Q: The target is a TerB family tellurite resistance protein from Oscillatoriales: MLWSEQNKPNVTINQMVNRVITSGKLSRREHLQLTSAILCGKNITDEEQHQINQIFDFLQIRKIKLVDDNYYS

The starting binder is an antibody Fv: VH: EVQLVQSGAEVKKPGSSVKVSCKASGGTATIYLYSWVRQAPGQGLEWMGGIFNVGGLTNYAQKFQGRVTITADESTSTAYMELSSLRSEDTAVYYCARLDYEGGQFGAASWGQGTLVTVSS VL: NFMLTQPHSVSESPGKTVTISCTRSSGSITDSNVYWYQQRPGSAPTTVIYRDSNRPSGVPDRFSGSIDSSSNSASLTISGLKTEDEADYYCQSLDSSIINYVFGGGTKLTVL

This is the structural model for those sequences.
């Protein structure tokens, strides 16, 4: 979605997870954001929780690679 | 329920380092977060930092950035906190705590018994 | 960044009810889960409330947690006070960063 790159603060968990699964890369900032969403425990839908679980599972089996925040800057 | 057992008390000189261990047993979670919290004599609880085992993600309180290193060894179920360049103000009881991720949520924290670190000149 | 403010001390008689407040200085108390810890003298903390209002196994139902968005605060309520409840109590919440935990200053509960 080309329009959403300038509006990253508006990116939903769904949009971030889909991009991460497609790219295979998760930044430290994004990892903190997903884990913080679970720890904060507020305004998380069942679908979002499932998607975050997918990211954690993919990290553990190395389908997704952690990258530095500066990787995309 | 996970149980956390910490290494024994230590007496250190200023300028040295200390490494405290926290061994977990009895837990079934494969995803978990360790936190390290200290308490100076007569004071409240102070968060130092933590490590999330998924991806080995660490974060540290700004006050301790550059002096604290938190690691975990999954093969021994042990987390570590190392604090360098010790000062007398670092005299405290150091606690580990662990949150287990089950059913898509983190549960109640389990706490270790604490490790007294005394820094004396 | 925010602070959590607790009363320094509270006291109440056995069998009565006490409420310990935990007020957030900026942002909303509803932004993150609130945890409560009990620390008896000479002992490690233990969790008495997690995720605002849940009790771990073994914590009596006379311990309860609540959120009041209008006063931007969380509360720990202990009914049917027992002398064994005499302890320090800490609230804790997460700043928007996953590991930037904020503790309240603690409340000493005296049961007389």
């Amino acid at each position: 979605m080309l329009w959403s790159e300038q509006n990253k603060p508006n990116v939903t968990i769904n949009q971030m997870v889909n991009r991460v699964i497609t790219s295979g890369k998760l930044s430290r900032r994004e990892h903190l954001q997903l884990t913080s969403a679970i720890l904060c425990g507020k305004n998380i839908t069942d679908e979002e929780q499932h998607q975050i679980n997918q990211i954690f599972d993919f990290l553990q089996i190395r389908k997704i690679k952690l990258v530095d925040d500066n990787y995309y800057s | 329920e996970v149980q956390l057992v910490q290494s024994g008390a230590e007496v250190k000189k200023p300028g040295s380092s200390v490494k405290v261990s926290c061994k977990a047993s009895g837990g079934t979670a494969t995803i978990y977060l360790y936190s390290w919290v200290r308490q100076a004599p007569g004071q409240g609880l102070e968060w130092m930092g933590g490590i999330f085992n998924v991806g080995g993600l660490t974060n540290y309180a700004q006050k301790f950035q550059g002096r604290v290193t938190i690691t975990a060894d999954e093969s021994t179920s042990t987390a570590y906190m190392e604090l360098s360049s010790l000062r007398s103000e670092d005299t405290a009881v150091y606690y580990c705590a662990r949150l287990d991720y089950e059913g898509g949520q983190f549960g109640a924290a389990s706490w270790g018994q604490g490790t007294l670190v005394t820094v004396s000149s | 960044n925010f602070m959590l403010t607790q009363p320094h001390s509270v006291s109440e008689s056995p069998g009565k009810t006490v409420t310990i407040s935990c007020t957030r200085s900026s942002g909303s108390i509803t932004d993150s889960n609130v945890y409560w810890y009990q620390q008896r003298p000479g002992s490690a903390p233990t969790t008495v409330i997690y995720r605002d209002s849940n009790r771990p196994s073994g914590v009596p139902d006379r311990f309860s947690g609540s959120i009041d968005s209008s006063s931007n605060s969380a509360s720990l309520t202990i009914s049917g006070l027992k002398t064994e409840d005499e302890a320090d109590y800490y609230c804790q919440s997460l700043d928007s960063s996953i590991i930037n935990y904020v503790f309240g200053g603690g409340t000493k509960l005296t049961v007389l």

Where do they meet?

A: The site is mostly helical, with hydrophobic Leu32, Ile38, Leu39 and Phe56 among polar residues such as Arg28, His31 and Asn53, plus a loop carrying Lys42. Target residues have no prefix, while H: and L: mark the binder's heavy and light chains, numbered sequentially rather than by an antibody scheme. All structures and binding outcomes here are computed, not measured.

Q: What does changing L:serine 32 to valine do to the strength of the complex?

A: Nothing notable is predicted. Serine rests against Cys40, whereas valine makes a backbone hydrogen bond to Lys42. L:Ser96 and L:Ile99 gain packing, but L:Asn33 loses its backbone-to-backbone bond with Cys40, so gains and losses may cancel. The starting design remains the running best.

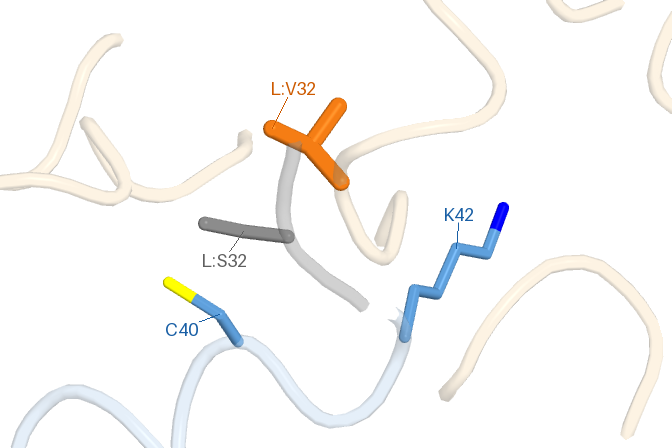
L:serine 32 to valine, with the old side chain in gray, the new one in orange, and target residues Cys40 and Lys42 in blue. Each close-up shows one of several predicted models, with close polar atoms joined by dashes; the text counts only contacts that most of the models share.

Q: Does L:asparagine 33 to isoleucine improve affinity?

A: No, predicted affinity is steady, so asparagine stays. Isoleucine cannot make asparagine's side-chain hydrogen bond to the Cys40 backbone, but it keeps the bond between the backbones and extends its packing to Gly41. L:Ser32 also gains a backbone bond to Lys42, which may help compensate.

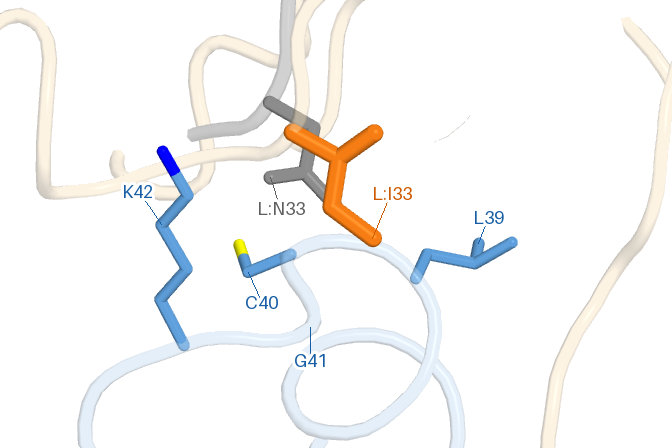
L:asparagine 33 to isoleucine, beside target residues Leu39 through Lys42.

Q: I only have budget for variants that improve binding. Does H:leucine 57 to lysine qualify?

A: It doesn't; predicted binding goes down. In CDR-H2, leucine lies against Arg28, His31 and Leu32. Lysine cannot be placed reliably, so its contacts are unknown, though a positive charge plausibly suits neither Arg28 nor the nonpolar Leu32.

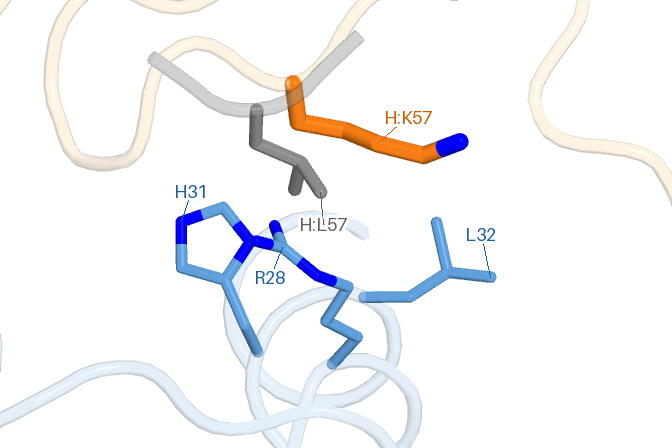
H:leucine 57 to lysine, with target residues Arg28, His31 and Leu32.

Q: What does H:leucine 57 to histidine do to the complex?

A: It is predicted to weaken it. Of leucine's three partners, histidine retains only His31. A flat, polar ring probably fits this patch less well than a branched hydrocarbon, and leucine stays.

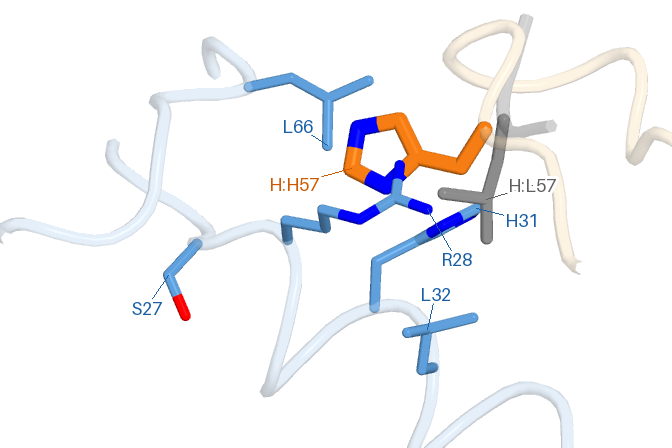
H:leucine 57 to histidine, among target residues including Arg28, His31 and Leu32.

Q: Tell me whether L:aspartate 52 to tyrosine improves affinity.

A: No, computed affinity drops. Aspartate, in CDR-L2, forms a salt bridge with Lys42, while tyrosine finds no lasting partner. The binder shifts, separating H:Tyr101 from Phe56 and costing L:Asn33 a hydrogen bond to Cys40. The charge pair seems to help position the binder, and it is retained.

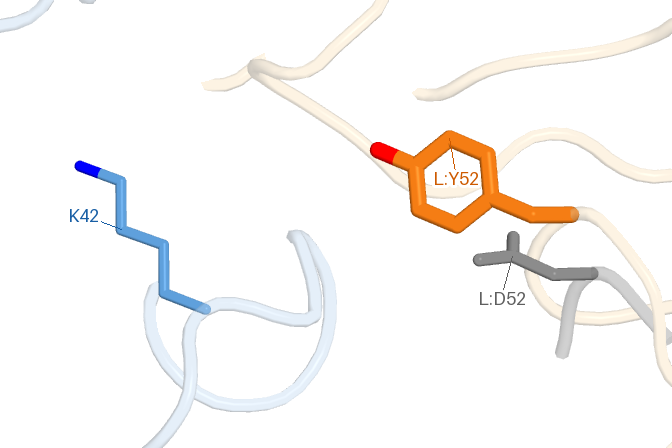
L:aspartate 52 to tyrosine, with the target's Lys42.

Q: Does H:leucine 33 to phenylalanine earn a place in my budget?

A: It does; predicted binding goes up sharply, making this the running best. Both side chains reach from CDR-H1 to Leu39, but the larger ring may cover it more fully. H:Tyr101 gains a hydrogen bond to Q49's side of the site, at Gln49 itself, and L:Ile99 now meets Leu39, while packing is lost between H:Ile31 and Gln60 and between H:Tyr101 and Phe56. These exchanges alone don't explain so large a gain.

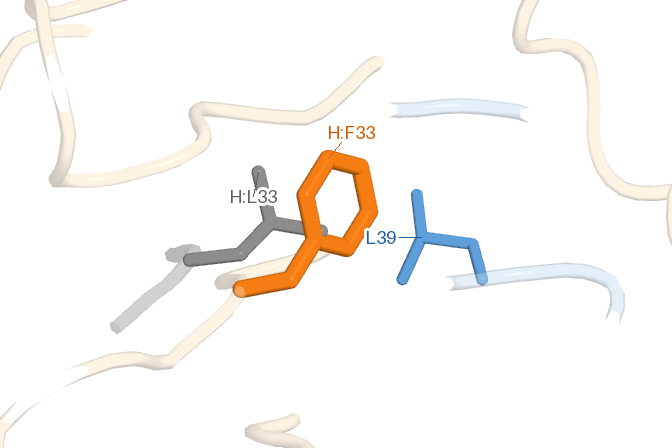
H:leucine 33 to phenylalanine, with the target's Leu39.

Q: With H:Phe33 in place, what does H:leucine 57 to tryptophan do?

A: It weakens the modelled complex and is dropped. Leucine here touches His31, Leu32 and Thr35. Tryptophan reaches only His31, and L:Ile99 loses Leu39. The double ring may be too bulky to settle as leucine does.

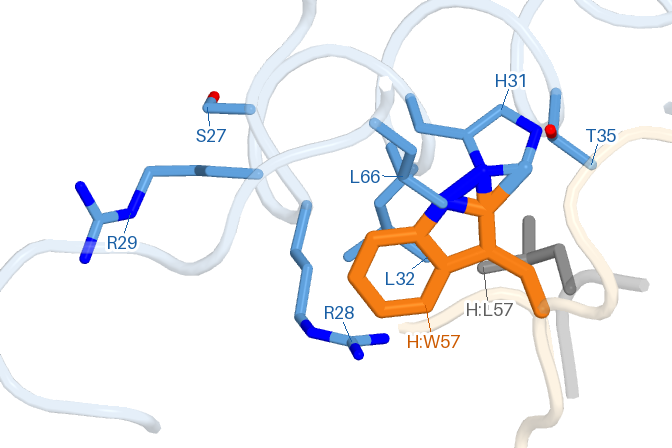
H:leucine 57 to tryptophan, among target residues including Arg28, His31, Leu32 and Thr35.

Q: Is affinity improved by L:asparagine 33 to tyrosine?

A: No, it is predicted to hold steady, leaving the running best as it is. Both hydrogen bonds to Cys40 give way to packing along Cys40, Gly41 and Lys42, and L:Ser32 loses touch with Cys40. The ring's broader contact may offset those losses.

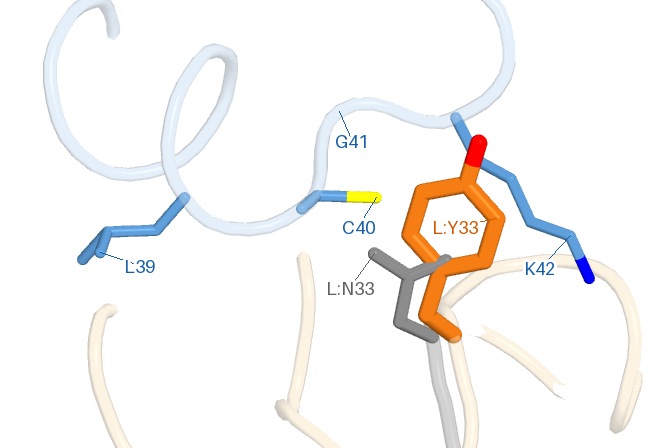
L:asparagine 33 to tyrosine, beside target residues Leu39 through Lys42.

Q: Does L:aspartate 31 to alanine qualify as an improvement?

A: It doesn't; computed binding is flat, so aspartate stays. This CDR-L1 residue only grazes Cys40, Lys42 and Asn43, and alanine grazes the first two. L:Ser32 loses its Cys40 contact without evident cost, suggesting that this edge contributes little.

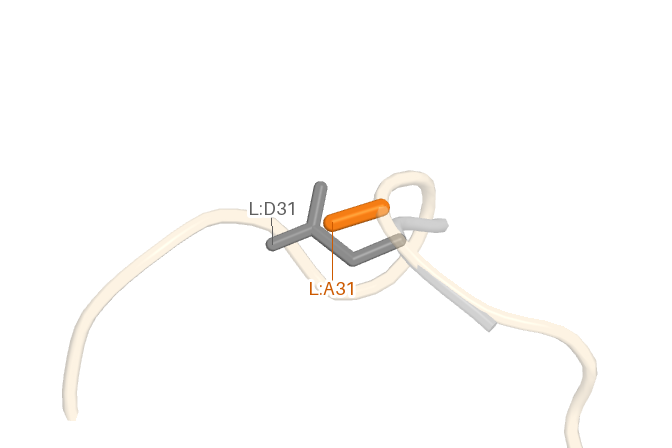
L:aspartate 31 to alanine, with no target residue near enough to be drawn.

Q: How does H:phenylalanine 106 to isoleucine affect the strength of the complex?

A: The predictions show no notable effect, and the change is not kept. Either residue reaches from CDR-H3 to Ile38 and Leu39, so hydrophobic contact seems sufficient here, with or without a ring.

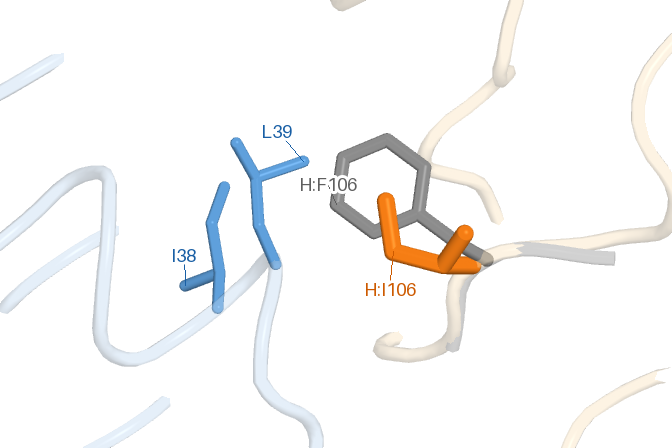
H:phenylalanine 106 to isoleucine, with target residues Ile38 and Leu39.

Q: Does L:isoleucine 99 to leucine raise affinity?

A: Yes, predicted affinity improves, and L:Leu99 joins H:Phe33 in the running best. In CDR-L3, isoleucine contacts Leu32, Thr35, Ser36 and Leu39, while leucine keeps just the first three. The contacts don't explain the gain, though branching farther from the backbone may ease the fit against the helix.

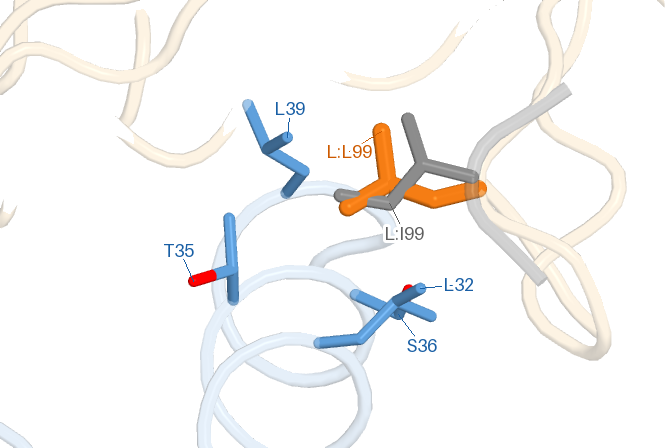
L:isoleucine 99 to leucine, with target residues Leu32, Thr35, Ser36 and Leu39.

Q: Is a trial pairing H:glycine 55 to threonine with H:threonine 58 to glutamate worth my budget?

A: It isn't; predicted binding falls steeply. Glycine only brushes His31 and Leu66, whereas the new threonine hydrogen-bonds to His31 and lies against it and Leu59. L:Asn33 also gains a bond to Cys40. However, H:Glu58 and H:Asn59 are left without hydrogen bonds to Arg28, H:Val54 loses its bond to His31, and H:Leu57 leaves Thr35. CDR-H2 appears to sit differently, but neither change can be blamed alone.

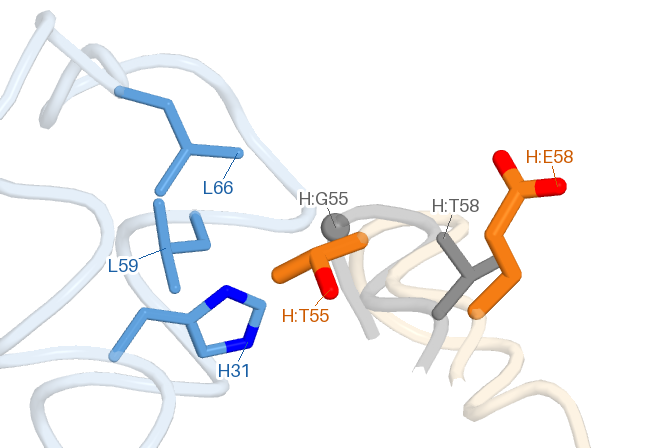
H:glycine 55 to threonine and H:threonine 58 to glutamate, with target residues His31, Leu59 and Leu66.

Q: What do H:valine 54 to phenylalanine and H:leucine 57 to isoleucine do together?

A: They greatly weaken the modelled complex, and neither is kept. Phenylalanine retains valine's backbone bond to His31 and contact with Phe56, but trades Leu59 and Gln60 for packing against His31, Leu34 and Ile55. Isoleucine keeps leucine's partners except Arg28, which also loses its bonds to H:Thr58 and H:Asn59. H:Ile31 gains Phe56, while L:Leu99 loses Leu32. Releasing Arg28 may be the main cost, though the trial cannot separate the changes.

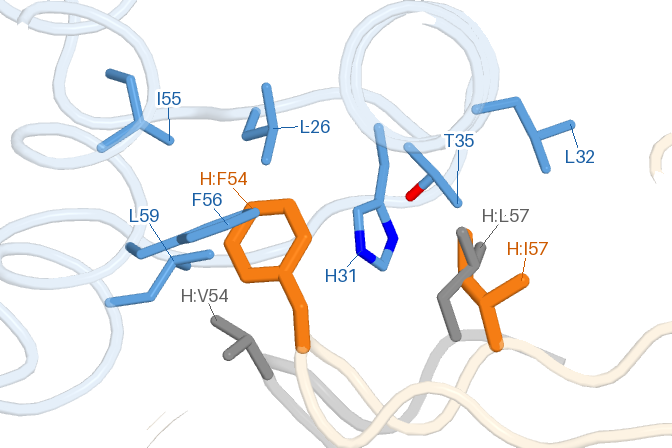
H:valine 54 to phenylalanine and H:leucine 57 to isoleucine, among target residues including His31, Leu32, Ile55 and Phe56.

Q: Now that L:Leu99 is present, does H:leucine 57 to tryptophan improve affinity?

A: No, predicted affinity drops a long way, so leucine stays. This time tryptophan holds His31, Leu32 and Thr35 but loses Arg28. Hydrogen bonds from H:Thr58 and H:Asn59 to Arg28 vanish, as does the one from H:Tyr101 to Gln49. Accommodating its bulk seems to disturb other contacts.

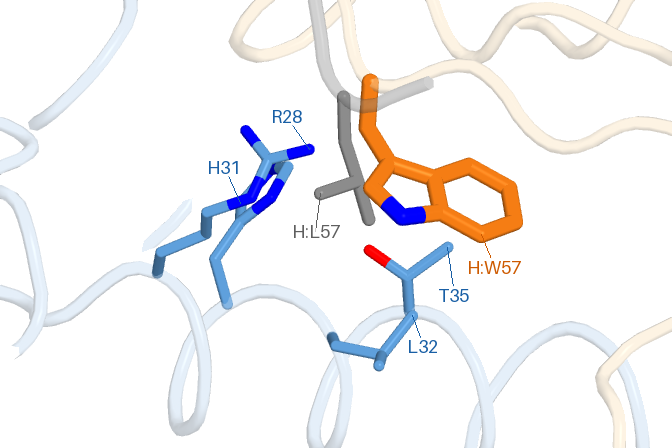
H:leucine 57 to tryptophan, with target residues Arg28, His31, Leu32 and Thr35.

Q: Does H:isoleucine 31 to tyrosine, together with L:asparagine 33 to threonine, qualify for my budget?

A: It qualifies; predicted binding goes up, and both enter the running best. Isoleucine has no consistent partner in this background, whereas tyrosine lies against Asn53 and Phe56 and hydrogen-bonds to Asp57 and the Asn53 backbone. Threonine keeps asparagine's backbone bond with Cys40, adds a side-chain bond to that backbone, and touches Gly41 and Lys42. Each offers a hydroxyl alongside nonpolar surface, which plausibly suits these mixed patches, but their separate contributions are unknown.

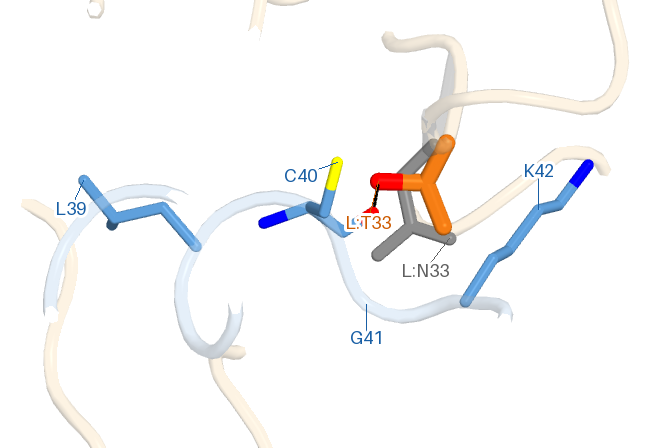
L:asparagine 33 to threonine, beside target residues Leu39 through Lys42.

Q: Which design ranks highest overall?

A: The one carrying H:Tyr31, H:Phe33, L:Thr33 and L:Leu99. It is predicted to bind far better than the start, and its interface is modelled with confidence. Its sequence is: VH: EVQLVQSGAEVKKPGSSVKVSCKASGGTATYYFYSWVRQAPGQGLEWMGGIFNVGGLTNYAQKFQGRVTITADESTSTAYMELSSLRSEDTAVYYCARLDYEGGQFGAASWGQGTLVTVSS VL: NFMLTQPHSVSESPGKTVTISCTRSSGSITDSTVYWYQQRPGSAPTTVIYRDSNRPSGVPDRFSGSIDSSSNSASLTISGLKTEDEADYYCQSLDSSILNYVFGGGTKLTVL

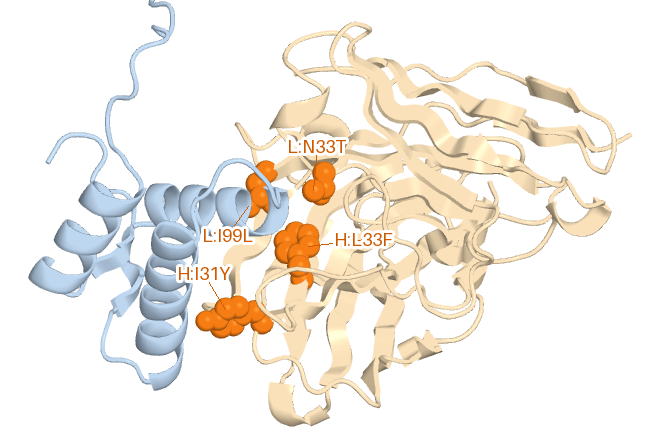
The whole complex, with the target in pale blue, the binder in pale orange, and side chains that differ from the start as orange spheres.

Q: What does this target want from a binder?

A: The predictions favor hydrophobic cover from Leu32 to Leu39: phenylalanine at H:33, the largest single gain, leucine at L:99, and either phenylalanine or isoleucine at H:106. Around that they favor aspartate at L:52 facing Lys42 and, as a pair, the hydroxyl-bearing H:Tyr31 and L:Thr33. H:Phe52, H:Tyr101 and L:Leu94 also line the interface, though no trial varies them, while L:31 to L:33 tolerate the single changes tried.

In CDR-H2, the predictions favor leucine at H:57 and intact hydrogen bonds to Arg28 and His31. They argue against lysine, histidine or tryptophan at H:57, against both paired changes tried in that loop, and against giving up the Lys42 salt bridge for a bulky neutral ring.